Questions and answers on an antibody Fv against immunity protein 8 of a bacterial toxin system

The most distinctive residue at this site is an arginine, carried on a helix of the target and met by both acidic and aromatic side chains of the binder. The target is immunity protein 8 of a polymorphic toxin system, from an unclassified Frondihabitans; proteins of this kind protect a bacterium from toxins made by its own kin. The binder is an antibody Fv, with a heavy chain (HC) and a light chain (LC). Structures and outcomes alike are computed: binding is predicted from modelled complexes of target and binder, and nothing here is measured.

Target sequence: MTSQWTVQRFFDEIVPSAVLPAIATLLTPSERASVRIRIVDWEGADVSGETPIGENELMLEVTVLGEACGQYLFAPESVEEFERRFYNGLQDFISESTFGWGQLRGPVLPLSLDES
Starting binder, HC and LC: VH: EVKLHQSGAELVNPGASVKISCKAPGYPFTIFYIEWVKQRPGHGLEWIGEIDLKYGETNYNEKFKDKATFTADTSSNTAYMQLSSLTSDDSAVYYCAKDNYKYWGQGTTVTVSS VL: DIELTQSPSSMYASLGERVTITCKASQDIGKDLNWFQQKPGKSPKTLIYHASLLKDGVPSRFSGSGSGQDYSLIISSLEFEDMGIYYCLQTYSFPLTFGGGTKLELK

A model of the two together, with the target as the first chain:
């Protein structure tokens, strides 16, 4: 993602293409049914949809069964880099959560995309 | 306080359709599923399916795939379930629920007349 | 489909008695199990989610336990208002399925 992305555009395009698939892969129906997604600043306050990604230290906050994790929204960062970082971060969060303690769920994504 | 408000009772003819609504509180960048459940008198509870109120993603119980159709109106935070080709077996109380069933609607009674 | 078998299907109990209702799943469901109470003419009321988490406002005499395939709802000291039908629901995998219910009656 570049500084040309806004919060609204991220929510409309990246959340359904990258965030929701990771949630569907890693969470059970009950856990997924409890999910709350917020895009907030670093203090946890709501932000406007016009806010550019990379300003105000924006976070994607994901709450599952009342437990929350947050992932910074970097600029620049490619959509593909974000997808992998989010998936891995959610996987780690689940393993440390009360509901998923010690579980390694879903396929383990490679750290790189078949490069040398 | 989370409250789910369902539309009122329906008395309908066999072969007709009915559309039940479930209105939820506002969802600023918060999404997820409204669950639909059927309860017939003397029978247990059956999961019909669910719909995502923001993006309209659906999951249906195969048993109800040809009976129920879910839609959503994001601007009013309202989920809809349409039941088609009604028969007496469709006479039931229908519930919506959210947040892993922590909150339930009050129920909508559908009665299919003879 | 995951089957949930509740036991007993009905029971009688006295005020102040400890009541245990069980729900057995046909496979491991990872604690993705909810417990509900339903009184005649009312919508279900959620008591327990994720096997053991008490919903806010539910009396502390209710508790849930279990893992894998075996789950229990416990009422530590039965009160008159606890009469009704109790259901379990697995939310581990589609299709979501309910137990057949346990009718709790005052002796």
């Amino acid at each position: 993602m570049t500084s040309q992305w806004t919060v609204q555009r991220f929510f409309d395009e990246i959340v359904p293409s990258a965030v929701l698939p990771a949630i569907a892969t890693l969470l059970t129906p009950s856990e997924r049914a409890s999910v709350r997604i917020r895009i907030v600043d670093w203090e946890g306050a709501d932000v406007s949809g016009e806010t550019p990604i990379g300003e105000n230290e924006l976070m994607l906050e994901v709450t599952v069964l009342g437990e929350a994790c947050g992932q910074y929204l970097f600029a620049p960062e490619s959509v593909e880099e974000f997808e992998r970082r989010f998936y891995n971060g959610l996987q780690d969060f689940i393993s440390e959560s009360t509901f998923g303690w010690g579980q390694l769920r879903g396929p383990v994504l490679p750290l790189s995309l078949d490069e040398s | 306080e989370v409250k789910l408000h369902q539309s009122g009772a329906e008395l309908v003819n066999p072969g007709a359709s009915v559309k039940i609504s479930c209105k939820a509180p506002g969802y600023p960048f918060t999404i997820f599923y409204i669950e639909w459940v059927k309860q017939r008198p003397g029978h247990g509870l059956e999961w019909i399916g669910e719909i995502d109120l923001k993006y309209g993603e659906t999951n249906y119980n195969e048993k109800f795939k040809d009976k129920a159709t879910f839609t959503a109106d994001t601007s009013s935070n309202t989920a809809y379930m349409q039941l088609s080709s009604l028969t007496s077996d469709d006479s039931a109380v229908y519930y919506c629920a959210k947040d892993n069933y922590k909150y339930w609607g009050q129920g909508t009674t559908v009665t299919v007349s003879s | 489909d995951i089957e949930l078998t509740q036991s007993p299907s009905s029971m009688y109990a006295s005020l102040g008695e400890r009541v245990t209702i069980t729900c057995k799943a046909s496979q491991d469901i990872g604690k993705d199990l909810n417990w509900f109470q339903q009184k005649p003419g009312k919508s279900p009321k959620t008591l327990i989610y994720h096997a053991s988490l008490l919903k806010d406002g539910v009396p502390s005499r209710f508790s849930g336990s279990g893992s894998g395939q075996d789950y229990s709802l416990i009422i530590s000291s039965l009160e008159f208002e606890d009469m009704g039908i109790y259901y379990c629901l697995q939310t581990y995998s589609f299709p979501l399925t309910f137990g057949g219910g346990t009718k709790l009656e005052l002796k």

Residues are numbered sequentially along each chain as shown, not by an antibody scheme. The arginine is target R32. In the starting model, HC E50 forms a salt bridge with it, while HC Y33 hydrogen-bonds to it and packs against it. Nearby, HC F29 and I31 lie on a greasy patch that includes target F11, and HC Y55 packs on target P16 and L20 while hydrogen-bonding to the backbone of F11. The LC covers the neighbouring stretch from T28 to S30 with D32, T91, Y92, F94 and L96. Each mutant below is built from the template, meaning the best design so far, and is compared with it.

Q: Determine whether the HC D99G mutant is predicted to retain, exceed or fall short of the binding of the template.
A: It is predicted to fall far short, so the template stays. D99 is in CDR-H3 and makes only a slight contact with target A33. Glycine removes the whole charged side chain, and the model gives no reliable placement for the mutant. So small a contact does not explain so large a loss; D99 may matter in some way other than by touching the target.

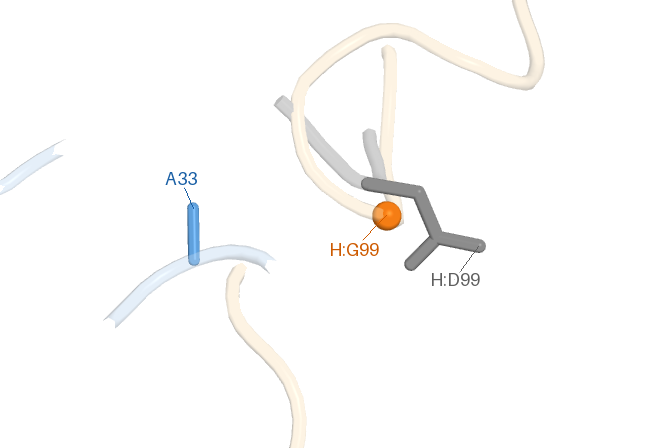
Close-up of HC D99G near target A33, with the old side chain in gray, the new one in orange and the target residue in blue. Here and below, any dashes link polar atoms that lie close in one sampled model; the text follows the consensus of the predictions, so the two can differ.

Q: Imagine a version of this binder that differs from the template only by LC H50I. How would its predicted affinity for the target compare?
A: Much lower predicted affinity than the template, which is kept. H50, in CDR-L2, packs on target F99. Isoleucine is greasy but has neither the ring nor the polar nitrogens of histidine, and losing these may be part of the cause. The new contacts cannot be read with confidence, and one packing contact seems little to account for the whole drop.

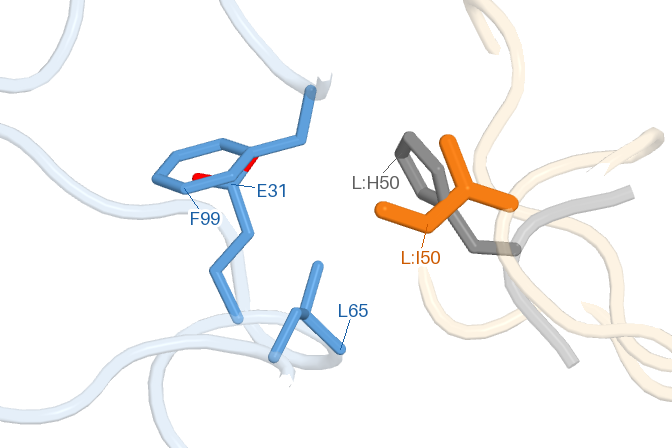
Close-up of LC H50I, with target residues E31, L65 and F99.

Q: Does LC D32K/Y92S reduce predicted binding to the target?
A: Yes, by a large margin in the prediction, and neither substitution is carried forward. D32, in CDR-L1, hydrogen-bonds to target T28 and S30, although its charge sits close to the like charge of E31. Y92, in CDR-L3, packs on T28. Lysine might look suited to E31, but it gives up the acidic group that bonds to T28 and S30, and serine gives up an aromatic ring. Either loss could be responsible, and this pair cannot separate them.

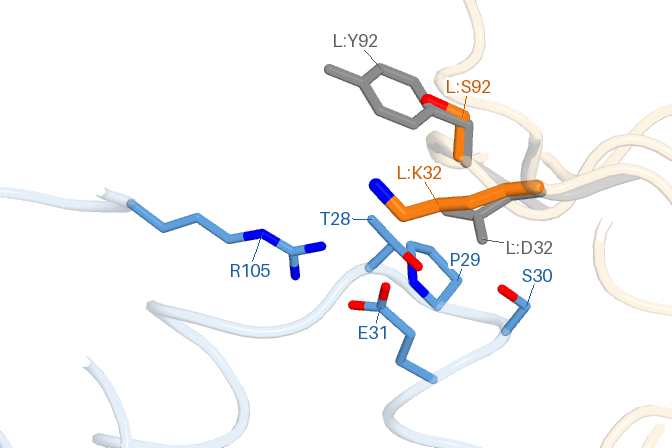
Close-up of LC D32K/Y92S laid onto the template's pose, with target residues T28, P29, S30, E31 and R105.

Q: Would the mutant HC E35Y/LC D32Y/Y92R/S93R be expected to improve or spoil binding to the target?
A: It is predicted to spoil it, plainly though not drastically, and the template is unchanged. HC E35, in CDR-H1, only grazes target A33, and LC S93 only grazes P29; LC D32 and Y92 hold T28 and S30 as described above. The mutant removes two acids and adds two arginines, a shift towards positive charge that may suit a site centred on R32 poorly. With four substitutions and no dependable pose, no single one can be blamed.

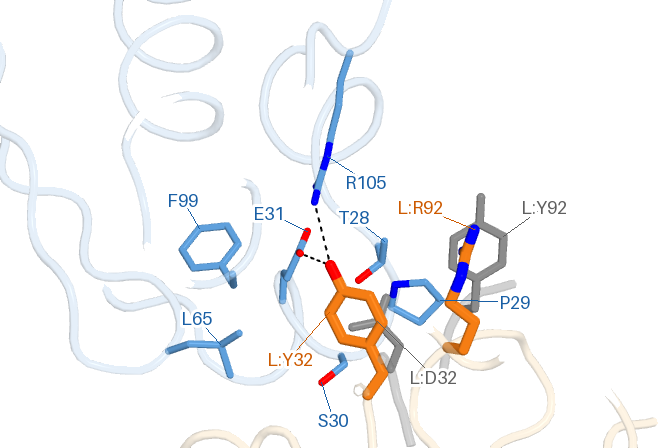
Close-up of LC D32Y and Y92R, with target residues T28, P29, S30, E31, L65, F99 and R105.

Q: Determine whether HC Y55F/N100Y/LC D32R/H50Y is predicted to retain, exceed or fall short of the template's binding.
A: It is predicted to fall far short, and the template remains. HC Y55, in CDR-H2, packs on target P16 and L20, and its side chain hydrogen-bonds to the backbone of F11. Phenylalanine can still pack but has no hydroxyl for that bond. HC N100 packs on S30, LC D32 bonds to T28 and S30, and LC H50 packs on F99. Lost polar groups at HC 55 and LC 32 are a reasonable suspicion, but four changes came together and their new contacts are unresolved.

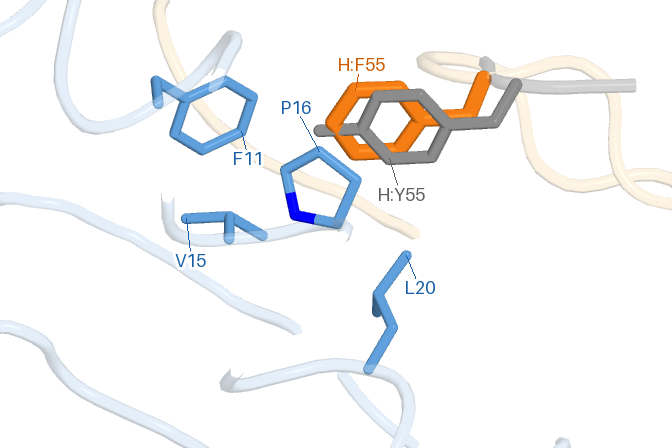
Close-up of HC Y55F, with target residues F11, V15, P16 and L20.

Q: Imagine a mutant that differs from the template only by HC Y33V. How would its predicted affinity compare?
A: Lower predicted affinity, by a plain margin, so Y33 is kept. In CDR-H1, Y33 both packs on target R32 and hydrogen-bonds to it. Valine is smaller, has no aromatic ring and cannot form a side-chain hydrogen bond, so the likely reason is a weaker hold on the arginine. This is a single substitution, so the predicted loss belongs to it alone, even though the mutant's own contacts are not clearly modelled.

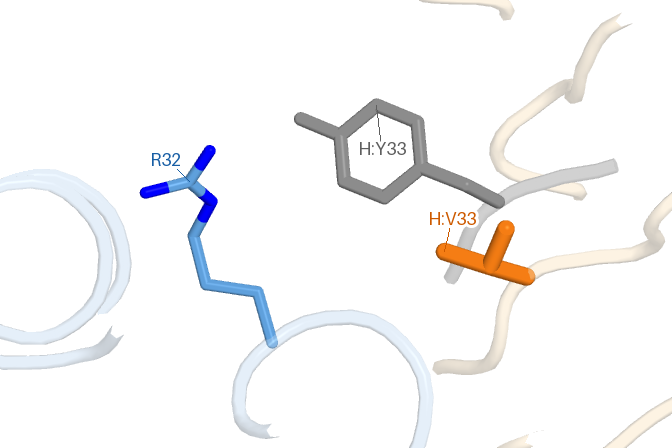
Close-up of HC Y33V at target R32.

Q: Does HC Y33R/Y55D reduce predicted binding to the target?
A: Yes, the predicted loss is large, and the template stands. The first substitution takes a tyrosine that grips target R32 and replaces it with another positive charge, which would be expected to repel the arginine. The second replaces the aromatic ring that packs on P16 and L20 with a small charged group. Both look unfavourable on these grounds, but the pair does not show how the loss divides between them.

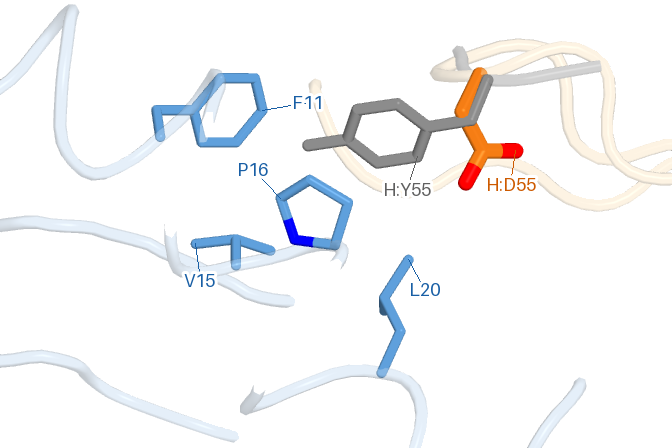
Close-up of HC Y55D laid onto the template's pose, with target residues F11, V15, P16 and L20.

Q: Is HC T30S/LC D32V likely to improve or spoil binding to the target?
A: It is predicted to spoil it, by a plain margin, and neither substitution is kept. HC T30, in CDR-H1, packs on target R36, and serine keeps its hydroxyl but is slightly smaller. LC D32V is the more drastic change in chemistry, since valine cannot make side-chain hydrogen bonds to T28 and S30. That makes position 32 the likelier culprit, though the pair does not prove it.

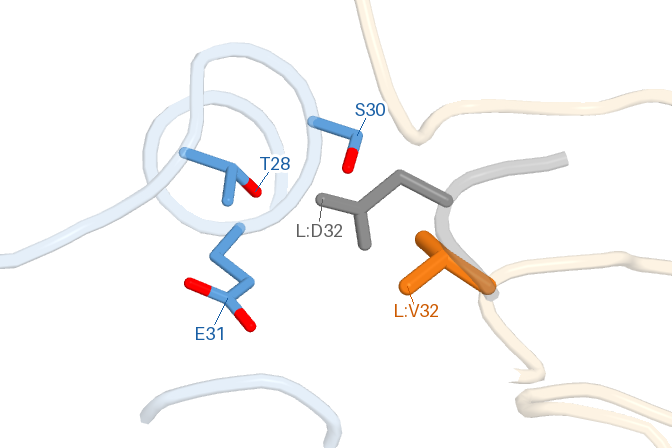
Close-up of LC D32V, with target residues T28, S30 and E31.

Q: Determine whether the HC I31M/LC S93A mutant is predicted to retain, exceed or fall short of the template's binding.
A: It is predicted to exceed it, by a plain margin, and becomes the new template, carrying HC M31 and LC A93. HC I31, in CDR-H1, packs on target F11 and I37; M31 packs on L20 and I37, and its backbone hydrogen-bonds to the backbone of I37. LC position 93 grazes P29 before and after. Elsewhere HC F29 gains packing on V47 and HC N100 gains a backbone bond with A33, while LC F94 loses its contact with R32. Methionine's longer, greasy side chain may suit this patch better, but the two substitutions are not separated.

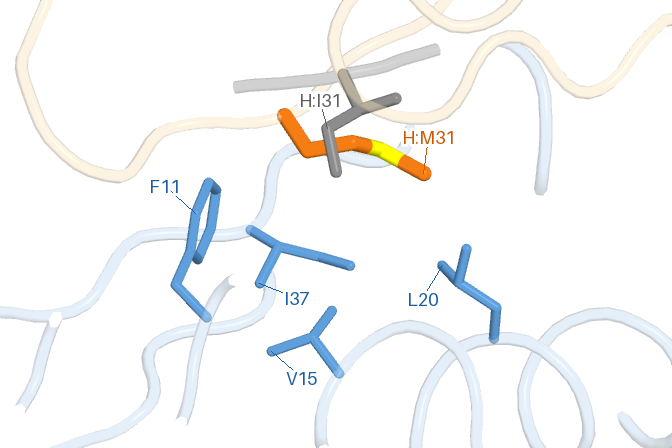
Close-up of HC I31M, with target residues F11, V15, L20 and I37.

Q: Imagine a mutant that differs from the new template only by HC M31F. How would its predicted affinity compare?
A: Lower predicted affinity, plainly so, and M31 stays. The contacts alone would not suggest this: F31 still packs on target L20 and I37, adds V35, and keeps the backbone bond with I37. One possible reason is that a bulky aromatic ring is accommodated less easily here than methionine's slimmer chain, but the listed contacts do not show it.

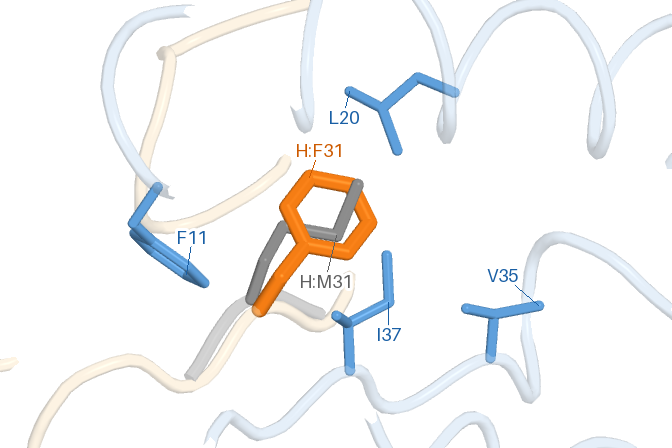
Close-up of HC M31F, with target residues F11, L20, V35 and I37.

Q: Does HC D52N/Y55L/N100A/LC F94M reduce predicted binding to the target?
A: Yes, the prediction is much worse, and all four substitutions are dropped. In this template HC Y55 packs on target F11, V15, P16 and L20 and still bonds to the backbone of F11. HC N100 packs on S34 and L65 and has its backbone bond with A33, LC F94 packs on P29, and HC D52 has no lasting contact. Leucine and methionine are greasy but not aromatic, and leucine cannot replace the tyrosine's hydrogen bond. That may explain part of the loss, but the four are not told apart.

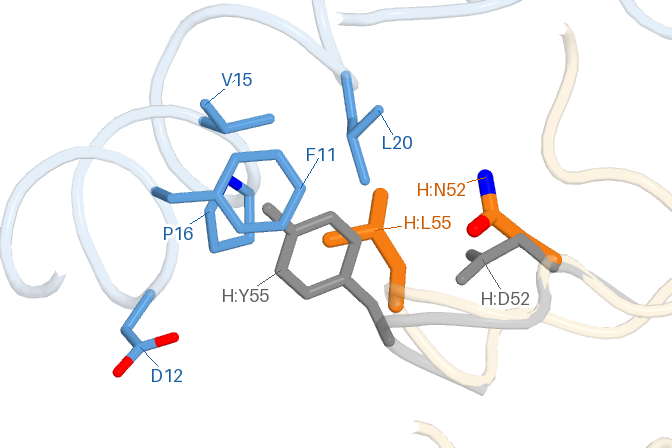
Close-up of HC Y55L and D52N laid onto the template's pose, with target residues F11, D12, V15, P16 and L20.

Q: Is HC F29H/D52N/LC T91S/A93S likely to improve or spoil binding to the target?
A: It is predicted to improve it, by a plain margin. The new template carries HC H29 and N52 with LC S91 and S93, alongside HC M31. F29, in CDR-H1, packs on a broad patch of the target running from V7 to G49, with a backbone bond to I39. H29 instead packs on R36 and R38, hydrogen-bonds to D46 and has a backbone bond with I37. LC S91 loses the side-chain bond T91 makes to S30, but keeps the backbone bond and also packs on P29. HC N52 and LC S93 make only slight contacts. A polar histidine may suit this charged edge better than phenylalanine, but the credit is shared among four substitutions.

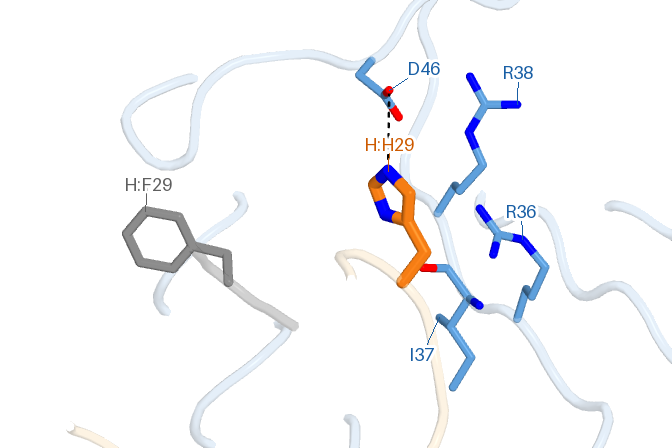
Close-up of HC F29H with the old binder laid onto the new pose, with target residues R36, I37, R38 and D46.

Q: Determine whether HC D99G, now made in this template, is predicted to retain, exceed or fall short of its binding.
A: It is predicted to fall far short, so D99 is kept. This is the same substitution as in the first question, in a changed background, and the predicted loss is again large. D99 still has only a slight contact with target A33, so the contacts again leave the size of the effect unexplained. The repeat does suggest that the need for D99 does not depend on the substitutions made since.

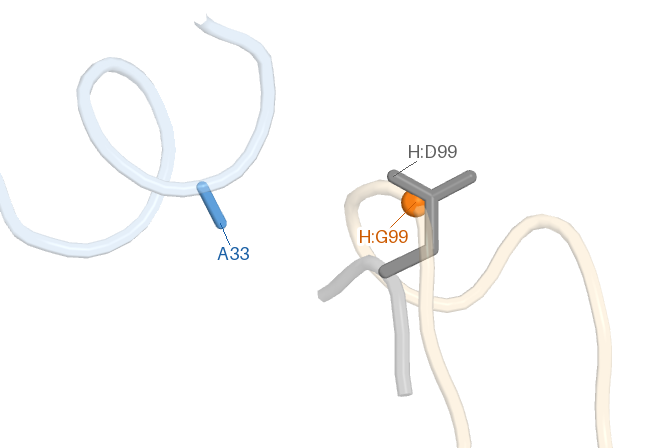
Close-up of HC D99G near target A33.

Q: Imagine a mutant that differs from the template by HC M31Y/LC D32T. How would its predicted affinity compare?
A: Much lower predicted affinity, and neither substitution is carried forward. HC M31 now packs on target L20, I23, V35 and I37, with a backbone bond to V35, and LC D32 still bonds to T28 and S30. Tyrosine brings an aromatic ring to position 31, as phenylalanine did, and bulk may again be the difficulty. Threonine can hydrogen-bond but lacks the acid's charge. The two effects cannot be separated.

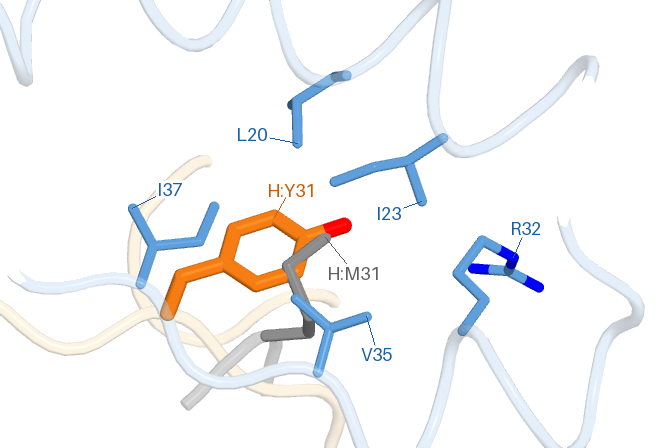
Close-up of HC M31Y, with target residues L20, I23, R32, V35 and I37.

Q: Does HC H29D/N52F/K54Y/LC S91T reduce predicted binding to the target?
A: Yes, by a large predicted margin, and the template is unchanged. There are gains: HC Y54 hydrogen-bonds to target Q8 and D12 and packs on F11, where K54 only grazes F11, and LC T91 regains a side-chain bond to S30. Against these, HC D29 holds no lasting contact, where H29 touches R36, R38 and D46. M31 also gives up L20 and V35 for F11, and LC D32 loses its bond to S30. Losing the histidine's contacts may weigh most, but the four changes are not isolated.

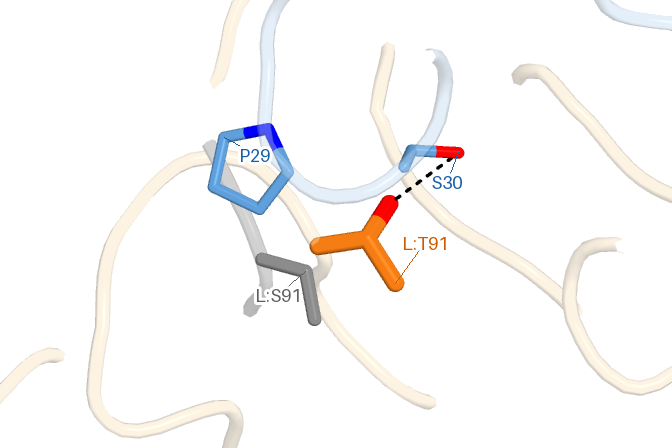
Close-up of LC S91T, with target residues P29 and S30.

Q: Is HC Y33D/E50D/LC S91L/F94Y likely to improve or spoil binding to the target?
A: It is predicted to spoil it badly, and nothing from it is kept. HC Y33 packs on target R32 and HC E50 forms its salt bridge; LC S91 packs on P29 and S30, and LC F94 packs on P29. Aspartate at 33 offers R32 a negative charge but no ring, and aspartate at 50 keeps the charge on a shorter side chain. A poorer grip on R32 is therefore plausible, though the LC changes may contribute as well.

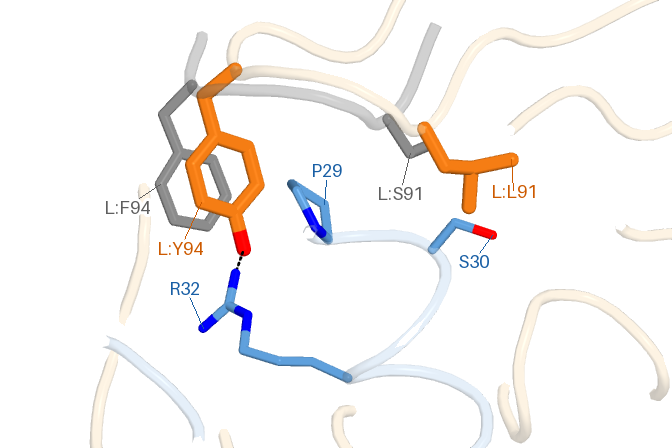
Close-up of LC S91L and F94Y, with target residues P29, S30 and R32.

Q: Determine whether the HC F32D mutant is predicted to retain, exceed or fall short of the template's binding.
A: It is predicted to exceed it, by a plain margin, and D32 joins the HC of the new template. Position 32, in CDR-H1, has no lasting contact with the target before or after, so any benefit must be indirect. In the new model HC E35 forms a salt bridge with target R32, while M31 loses its packing on I37. The added salt bridge may help, but how position 32 brings it about is not shown.

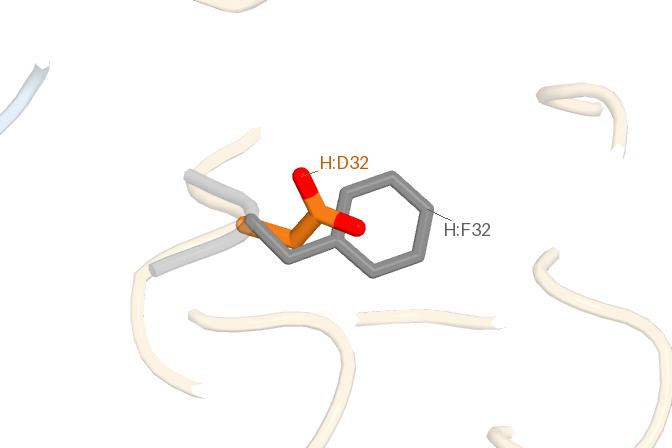
Close-up of HC F32D, with no target residue near enough to be drawn.

This last mutant is the best design overall, and its predicted binding is far better than that of the starting binder. It differs from the start by HC F29H/I31M/F32D/D52N and LC T91S.

Final binder, HC and LC: VH: EVKLHQSGAELVNPGASVKISCKAPGYPHTMDYIEWVKQRPGHGLEWIGEINLKYGETNYNEKFKDKATFTADTSSNTAYMQLSSLTSDDSAVYYCAKDNYKYWGQGTTVTVSS VL: DIELTQSPSSMYASLGERVTITCKASQDIGKDLNWFQQKPGKSPKTLIYHASLLKDGVPSRFSGSGSGQDYSLIISSLEFEDMGIYYCLQSYSFPLTFGGGTKLELK

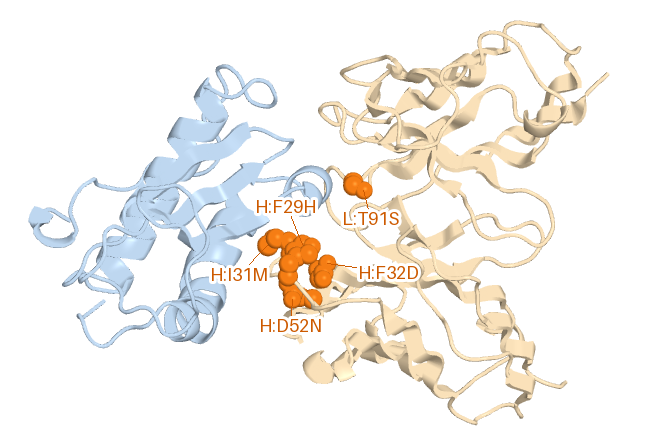
The whole final complex, with the target in pale blue, the binder in pale orange and the side chains that differ from the start as orange spheres.

What does this target want from a binder? The predictions favor negative charge and an aromatic ring around target R32. In the final model HC E50 and E35 both form salt bridges with it and HC Y33 packs on it. Valine at 33 is predicted to be worse on its own, and arginine and aspartate there appear only in losing combinations.

For the greasy patch around target L20, I23 and V35, the predictions favor methionine at HC 31. Phenylalanine there loses by itself, and tyrosine loses in company. Beside it, HC Y55 offers a ring for V15, P16 and L20 and a hydroxyl for the backbone of F11; phenylalanine, aspartate and leucine all sit in losing mutants, though never alone.

For target T28 and S30, the predictions favor keeping the acid at LC D32, despite E31 close by. Lysine, tyrosine, arginine, valine and threonine all appear in losing mutants, always with other changes. Aromatic LC Y92 and F94 cover T28 and P29, and a small serine at LC 91 sits well against S30, with the same caution.

HC D99 and LC H50 are best left alone: D99G loses heavily in two backgrounds and H50I in one, for reasons the contacts do not fully explain. At the edge near target R36, histidine at HC 29 came in with a winning group and aspartate with a losing one, so the preference for histidine is tentative. HC F32D is a reminder that a position without any target contact can still change the prediction.